# Shaping a minibinder for a putative DNA-binding transcriptional regulator

The target is a putative DNA-binding transcriptional regulator: MVSKKLIANAEAAASFLTLMGNEKRLLIMIYLADGEMSVGAIAEKVLLSQSALSQHLAKLRALDLVETRRDRQMIYYSCKSDAVRELLSTLDGILGEGELSQMAYRPRRSGT

The starting binder is a helical minibinder of 94 residues: SEVARLRRRFRRLLRRIFRRVRRGDTSSEELLDLLEEAADTFVELVDNMDEEDIEDILVAFILWIGLVFILNFLIKRASGEDRRRLRRILRRVN

The two are predicted to dock like this:
Amino acid sequence: MVSKKLIANAEAAASFLTLMGNEKRLLIMIYLADGEMSVGAIAEKVLLSQSALSQHLAKLRALDLVETRRDRQMIYYSCKSDAVRELLSTLDGILGEGELSQMAYRPRRSGT
Amino acid sequence: SEVARLRRRFRRLLRRIFRRVRRGDTSSEELLDLLEEAADTFVELVDNMDEEDIEDILVAFILWIGLVFILNFLIKRASGEDRRRLRRILRRVN
Repeated sequence: MVSKKLIANAEAAASFLTLMGNEKRLLIMIYLADGEMSVGAIAEKVLLSQSALSQHLAKLRALDLVETRRDRQMIYYSCKSDAVRELLSTLDGILGEGELSQMAYRPRRSGT
Repeated sequence: SEVARLRRRFRRLLRRIFRRVRRGDTSSEELLDLLEEAADTFVELVDNMDEEDIEDILVAFILWIGLVFILNFLIKRASGEDRRRLRRILRRVN
């Protein structure tokens, strides 16, 4: 049932997954899922310059995954996407603090 | 909306399922009942979603991944009637 709908929308699904498959953007969305944050607060949490953060936020805006609110001189970001929220919830279930370590997905160890 | 309600219900069910499995439950009647209820909820969600709305499609895909992931985990550990019941549930959502 889902496979027919997924095949029909494979390009959009791949675009979403490619965007979310970046460590910094994933962290940004984790923090934004809990509540809105100013650009300065986000940059501090994810350890990015505001220039680098601006590039990630632009990509998130392009897919409508975030929304903004202006309050005087401050711009606040928040998570707009239910798909992102469900992705984060699913990843937490799968990758939670080792309780499901028998579930088999483990990144390959490579030289570390 | 009806899709939003079904999505919230499914998320609650899946969270309960993962919590039970994390505590070592892989075969209780209560766990299998939760899985059937989650599958029923998922099928209803797909029947009610807007097939032209990319957000609805992505949400359904992501929920499906989580359900199939835990079903396959449990099938590998089950035997006899429990395994057959789990495979029937998996077929309903595929």

The site is largely helical. Target residues V2, L6, A13, F16, A83, L87 and I94 offer nonpolar surface, accompanied by the charged K5, D82 and E86. The binder meets them mainly through helix 3, supported by helices 1 and 2.

All structures and binding outcomes here are predictions, with no experimental measurements behind them. Each step mutates the incumbent, the best design so far. Residues belong to the binder unless marked as the target's.

## Step 1: R7A, M49G, F69R

With R7A, M49G and F69R, predicted affinity falls sharply. Originally, R7 forms salt bridges with target D82 and E86, M49 rests on target K5, and F69 covers target I94 and M103. The variant has no reliable pose, but lost charge pairing and an arginine facing nonpolar surface are plausible costs.

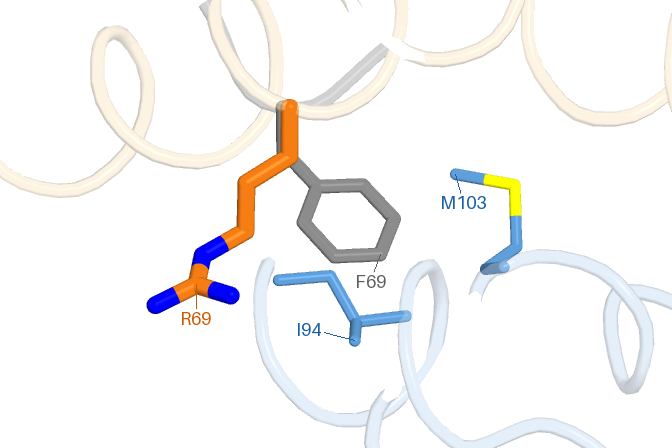
F69R is overlaid on the earlier pose near target I94 and M103, with the old side chain gray, the new orange and the target's residues blue. These views use one predicted model apiece and draw its polar contacts as dashes; the description keeps to bonds found in a majority of the models.

## Step 2: R11Y, V59A

R11Y and V59A are predicted to diminish binding greatly, leaving the binder's placement uncertain. Tyrosine cannot reproduce the salt bridge from R11 to target E86, and alanine would fill less of the space V59 occupies against target D82, A83 and E86.

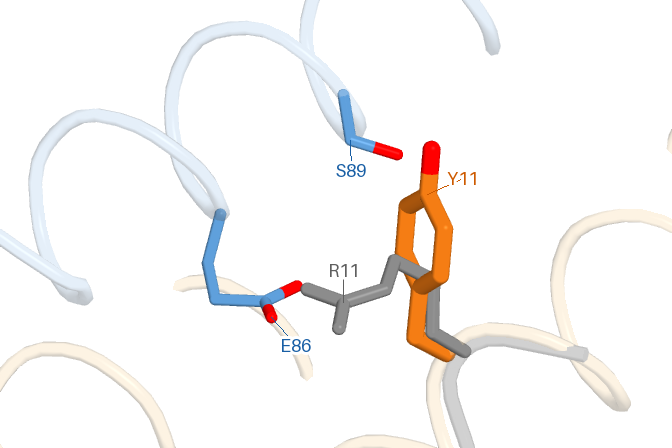
R11Y is overlaid on the earlier pose beside target E86 and S89.

## Step 3: F61Y, L63Y

Predicted affinity rises with F61Y and L63Y, and this variant becomes the incumbent. F61 lay against target L6; Y61 also hydrogen-bonds to that residue's backbone and reaches target A10 and A13. Y63 keeps leucine's contact with target E86 and adds a hydrogen bond to it.

Tyrosine seems to suit both places by combining a packing surface with a hydroxyl, though neither mutation is tested alone. The pose also shifts: V46 gains contact with target V2 and K5, W64 reaches target L6, and R7 loses target E86.

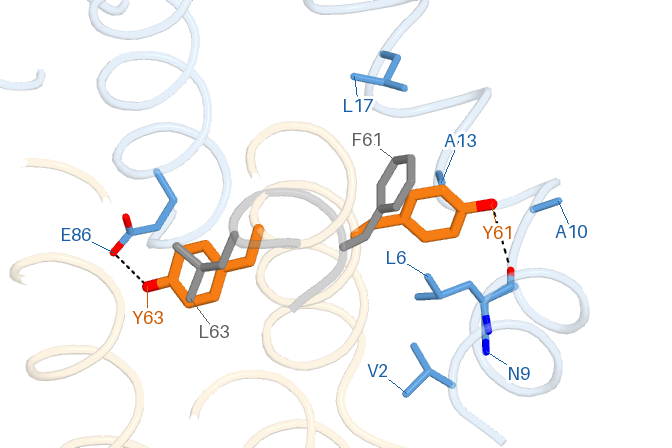
F61Y and L63Y appear with target L6, A10, A13 and E86.

## Step 4: R7L, R22A, F42Y

Combining R7L, R22A and F42Y makes predicted affinity fall steeply. In the incumbent, R7 pairs with target D82, R22 hydrogen-bonds to the backbone of target G93, and F42 touches target V2. No dependable pose emerges, perhaps because the arginines' polar contacts are lost.

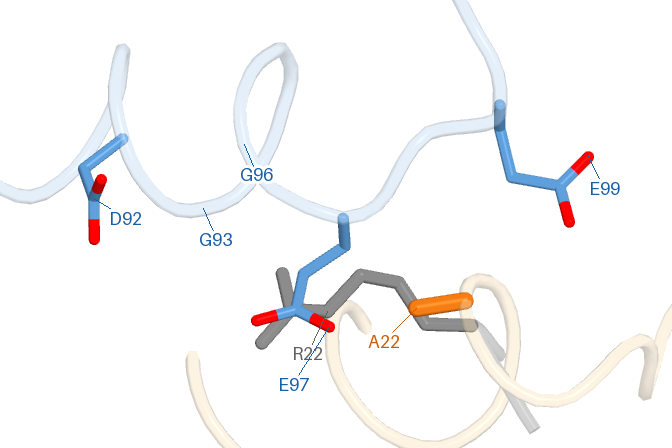
R22A is shown near target D92, G93 and G96.

## Step 5: R7N, F69L

R7N with F69L is predicted to diminish binding severely, and the complex cannot be modelled with confidence. Neutral asparagine cannot keep the salt bridge to target D82, while leucine may fit target I94 differently from phenylalanine. Each R7 replacement accompanies a large drop, although always alongside other mutations.

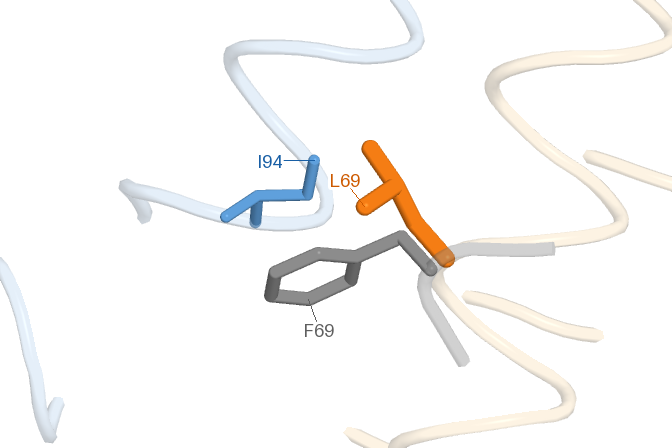
F69L is drawn with target I94.

## Step 6: F42N, G66N, F69N

Predicted affinity falls a long way with F42N, G66N and F69N. Polar amides replace the rings lying against target V2 and I94, and a side chain appears where G66 only grazed target T90. Poorer nonpolar packing or crowding could be responsible, but there is no trustworthy pose to consult.

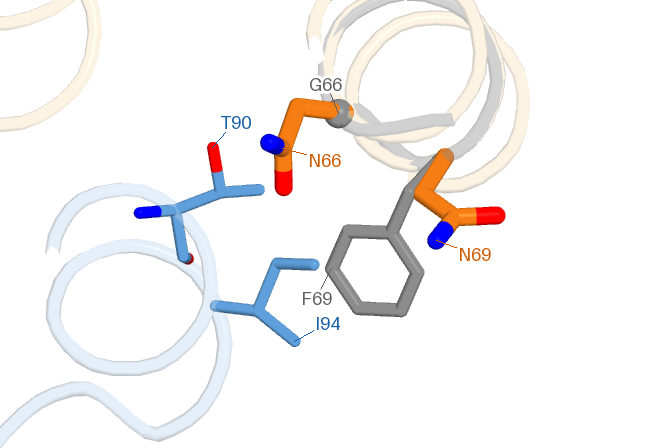
G66N and F69N are overlaid on the earlier pose near target T90 and I94.

## Step 7: F18V, F42Y

F18V and F42Y are predicted to diminish binding. Position 18 still meets target G93, and position 42 still meets target V2, so the local contacts do not explain the decline. Elsewhere, V59 loses target D82 and Y61 loses target A10, while R11 gains packing against target E86.

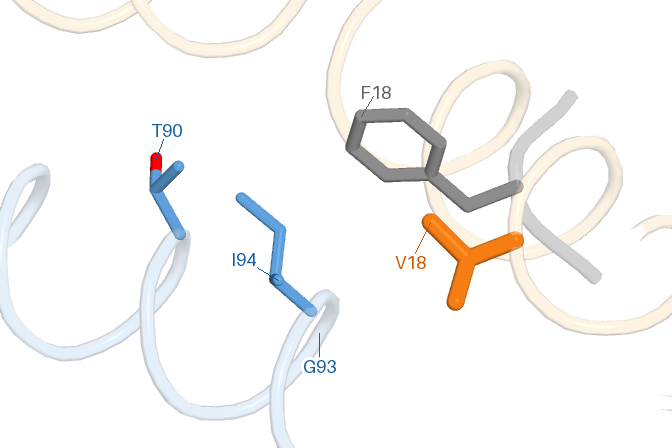
F18V appears beside target T90, G93 and I94.

## Step 8: V46E, F69I

Under V46E and F69I, predicted affinity falls sharply and no clear binding mode remains. V46 nestles against target V2 and K5. Glutamate might seem a partner for that lysine, but burying its charge beside valine is probably costly. Isoleucine at least keeps the position facing target I94 nonpolar.

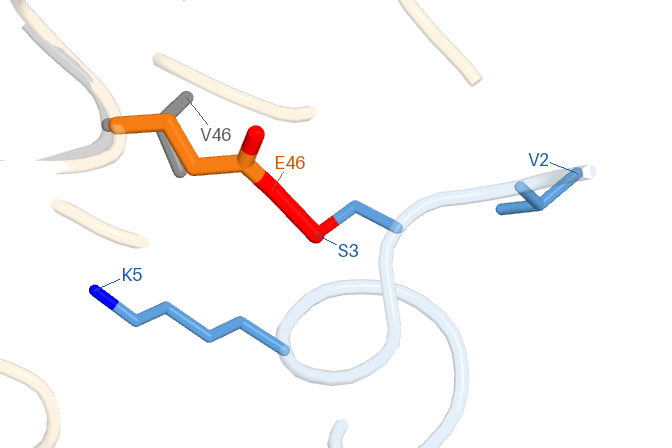
V46E is shown with target V2, S3 and K5.

## Step 9: Y61A, R92M

Y61A and R92M are predicted to diminish binding greatly. R92 only brushes target V2, whereas Y61 spans target L6, A10 and A13 and bonds to the backbone there. Losing its ring and hydroxyl is the likelier cause, although the new pose is unresolved.

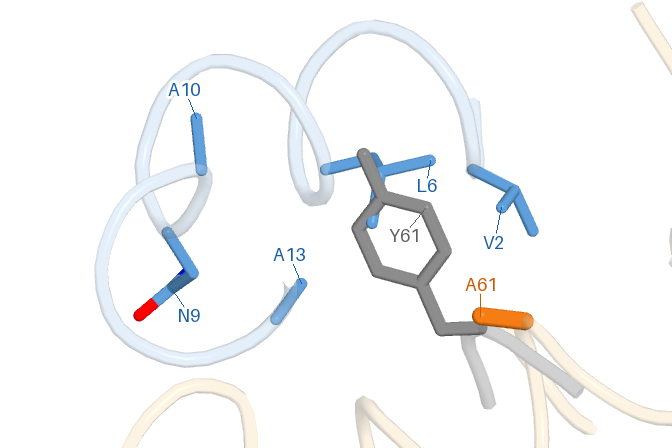
Y61A is drawn among target L6, N9, A10 and A13.

## Step 10: E55D, I57V

Predicted affinity falls with E55D and I57V. Valine retains isoleucine's contact with target N9. E55, however, hydrogen-bonds to target S81 and the backbone of target D82 and A83, while D55 scarcely reaches that serine. Aspartate has the same charge but appears too short, and new contacts elsewhere with target L100 do not compensate.

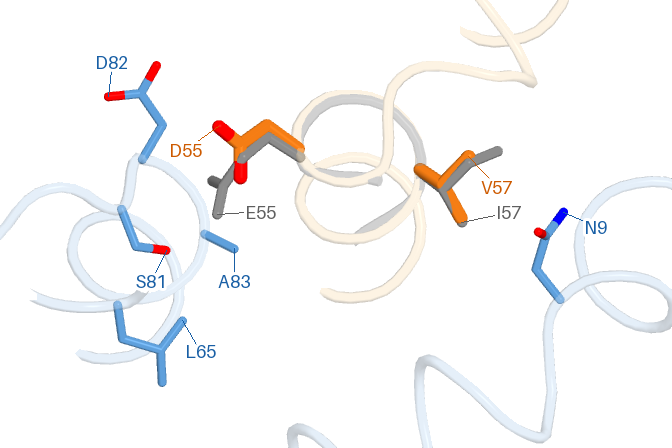
E55D and I57V appear with target N9, S81, D82 and A83.

## Step 11: F18I, V46A, I62V

F18I, V46A and I62V leave predicted affinity about level, so the incumbent stays. I18 still touches target G93. A46 gives up its packing but keeps a backbone hydrogen bond to target K5, which M49 now contacts. V62 loses target F16 while holding target E86 and L87. These smaller nonpolar side chains seem tolerated together.

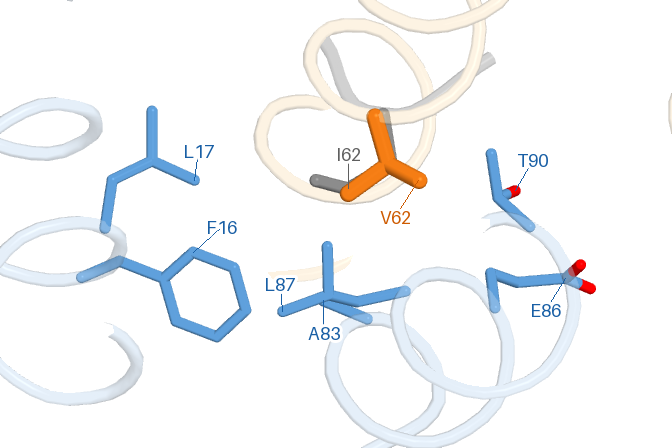
I62V is shown near target F16, E86 and L87.

## Step 12: R22S, L58W, Y61E

Together, R22S, L58W and Y61E make predicted affinity fall steeply. Serine probably cannot reach the backbone of target G93, tryptophan adds bulk where L58 meets target A13, F16 and A83, and glutamate brings charge to the nonpolar patch under Y61. Without a credible pose, blame is hard to assign.

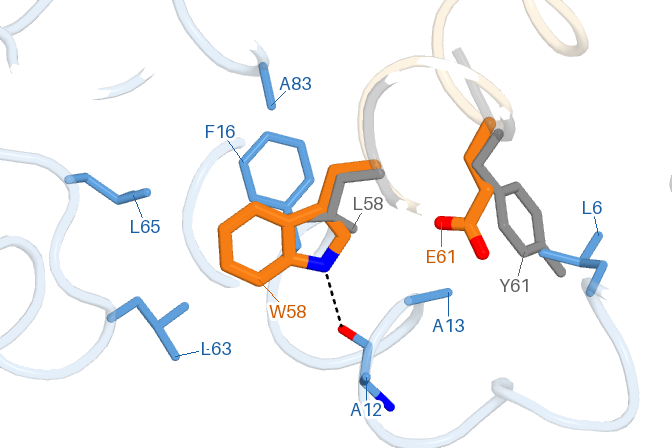
L58W and Y61E are drawn with target L6, A13, F16 and A83.

## Step 13: F69I, N94S

Predicted affinity is essentially unchanged by F69I and N94S, and neither is kept. I69 preserves the contact with target I94, while S94 loses the backbone hydrogen bonding that N94 made with target S3. Tolerance of F69I here points to V46E as the main problem in step 8.

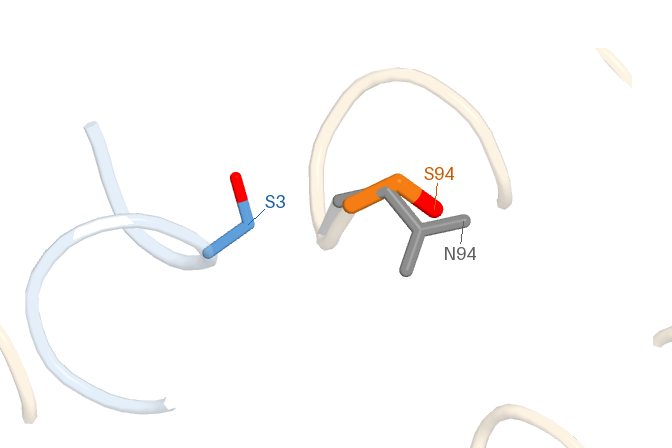
N94S appears beside target S3.

## Step 14: F18I, L58D, Y61L

F18I, L58D and Y61L are predicted to diminish binding severely, with no convincing pose. F18I was tolerated in step 11, so suspicion rests on helix 3. Aspartate would place a charge against target F16 and A83, and leucine lacks the hydroxyl that bonds to the backbone of target L6.

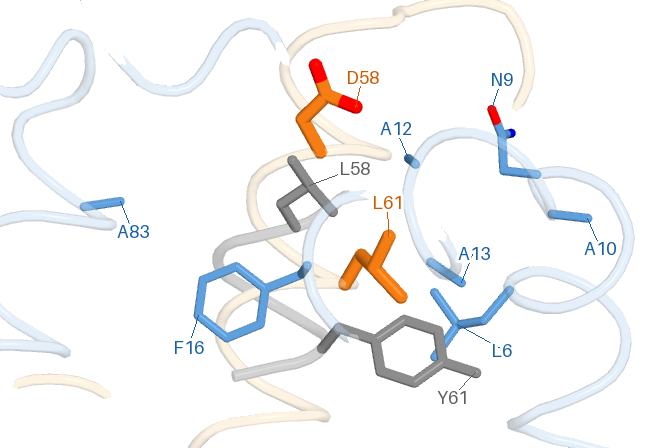
Y61L and L58D are shown among target L6, A10, A13, F16 and A83.

## Step 15: I54M, Y61T

A large fall in predicted affinity follows I54M and Y61T. I54 hardly contacts target A12, so the likelier loss is at position 61, where threonine seems too short to cover target L6, A10 and A13 despite having a hydroxyl. The pose is too uncertain to confirm this.

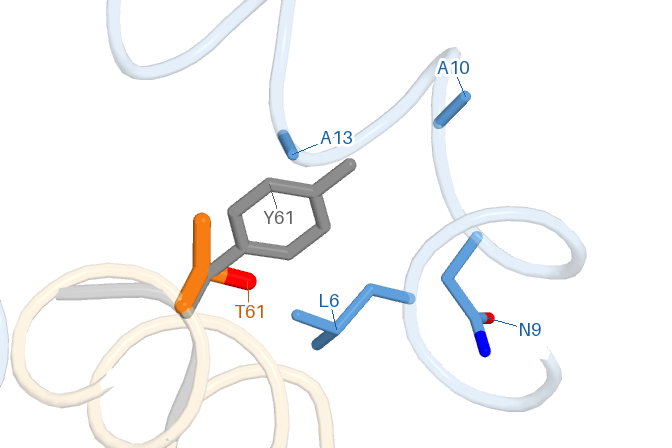
Y61T is drawn with target L6, N9, A10 and A13.

## Step 16: L14R, L58W, D82N

L14R, L58W and D82N are predicted to boost binding greatly, giving a new incumbent. L14 had no steady partner, but R14 forms a salt bridge with target E86 and a hydrogen bond to target T90. W58 retains target F16 and A83, exchanges target A13 for target L65, and hydrogen-bonds to the backbone of target A12. The binder's position 82 makes no steady contact before or after.

Charge pairing and the indole's broad surface may both contribute, but their effects are not separated. Since tryptophan fits here, the drop in step 12 more likely reflects Y61E or R22S.

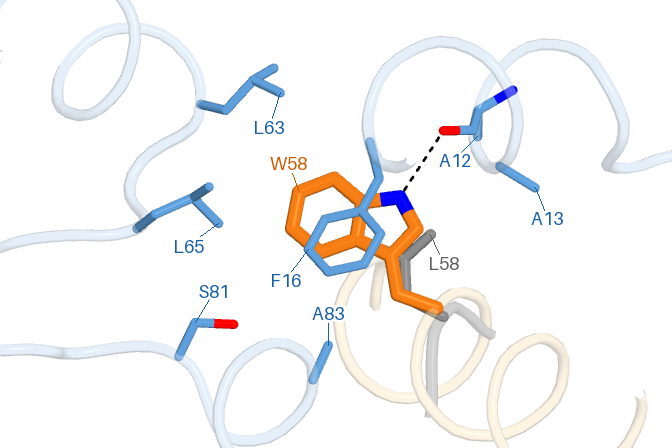
L58W appears among target A12, F16, L65 and A83.

## The resulting design

The best design overall carries L14R, L58W, F61Y, L63Y and D82N, and its predicted affinity is far above that of the start.

Its sequence is: SEVARLRRRFRRLRRRIFRRVRRGDTSSEELLDLLEEAADTFVELVDNMDEEDIEDIWVAYIYWIGLVFILNFLIKRASGENRRRLRRILRRVN

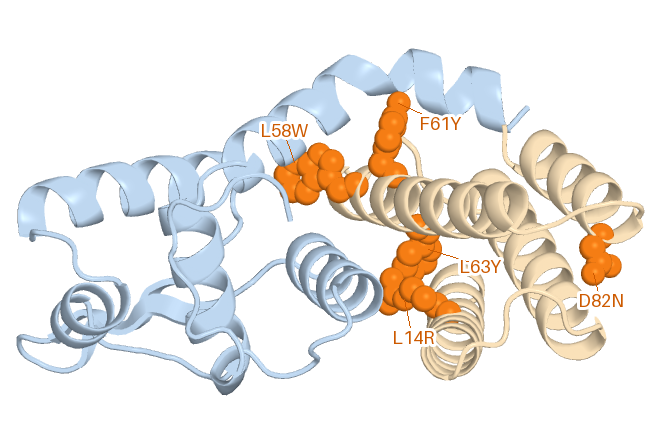
The whole complex shows the target in pale blue, the binder in pale orange and the side chains changed from the start as orange spheres.

## What this target wants

The predictions favor a helix 3 that combines nonpolar packing with hydrogen bonds: tryptophan at 58 beside target F16, tyrosine at 61 over target L6, and tyrosine at 63 against target E86. Position 55 appears to need glutamate's reach to target S81 and the adjoining backbone.

On helix 1, they favor arginines at 7, 11 and 14 facing target D82 and E86, and at 22 facing the backbone around target G93. Positions 18, 42, 46, 62 and 69 seem best kept nonpolar, with some freedom in size at all but 42, where no smaller nonpolar residue was tried.

The predictions discourage acidic residues at 46, 58 or 61, polar residues at 69, shortening E55, and removing the Y61 ring or the interface arginines. Because every step combines mutations, each of these preferences remains an inference.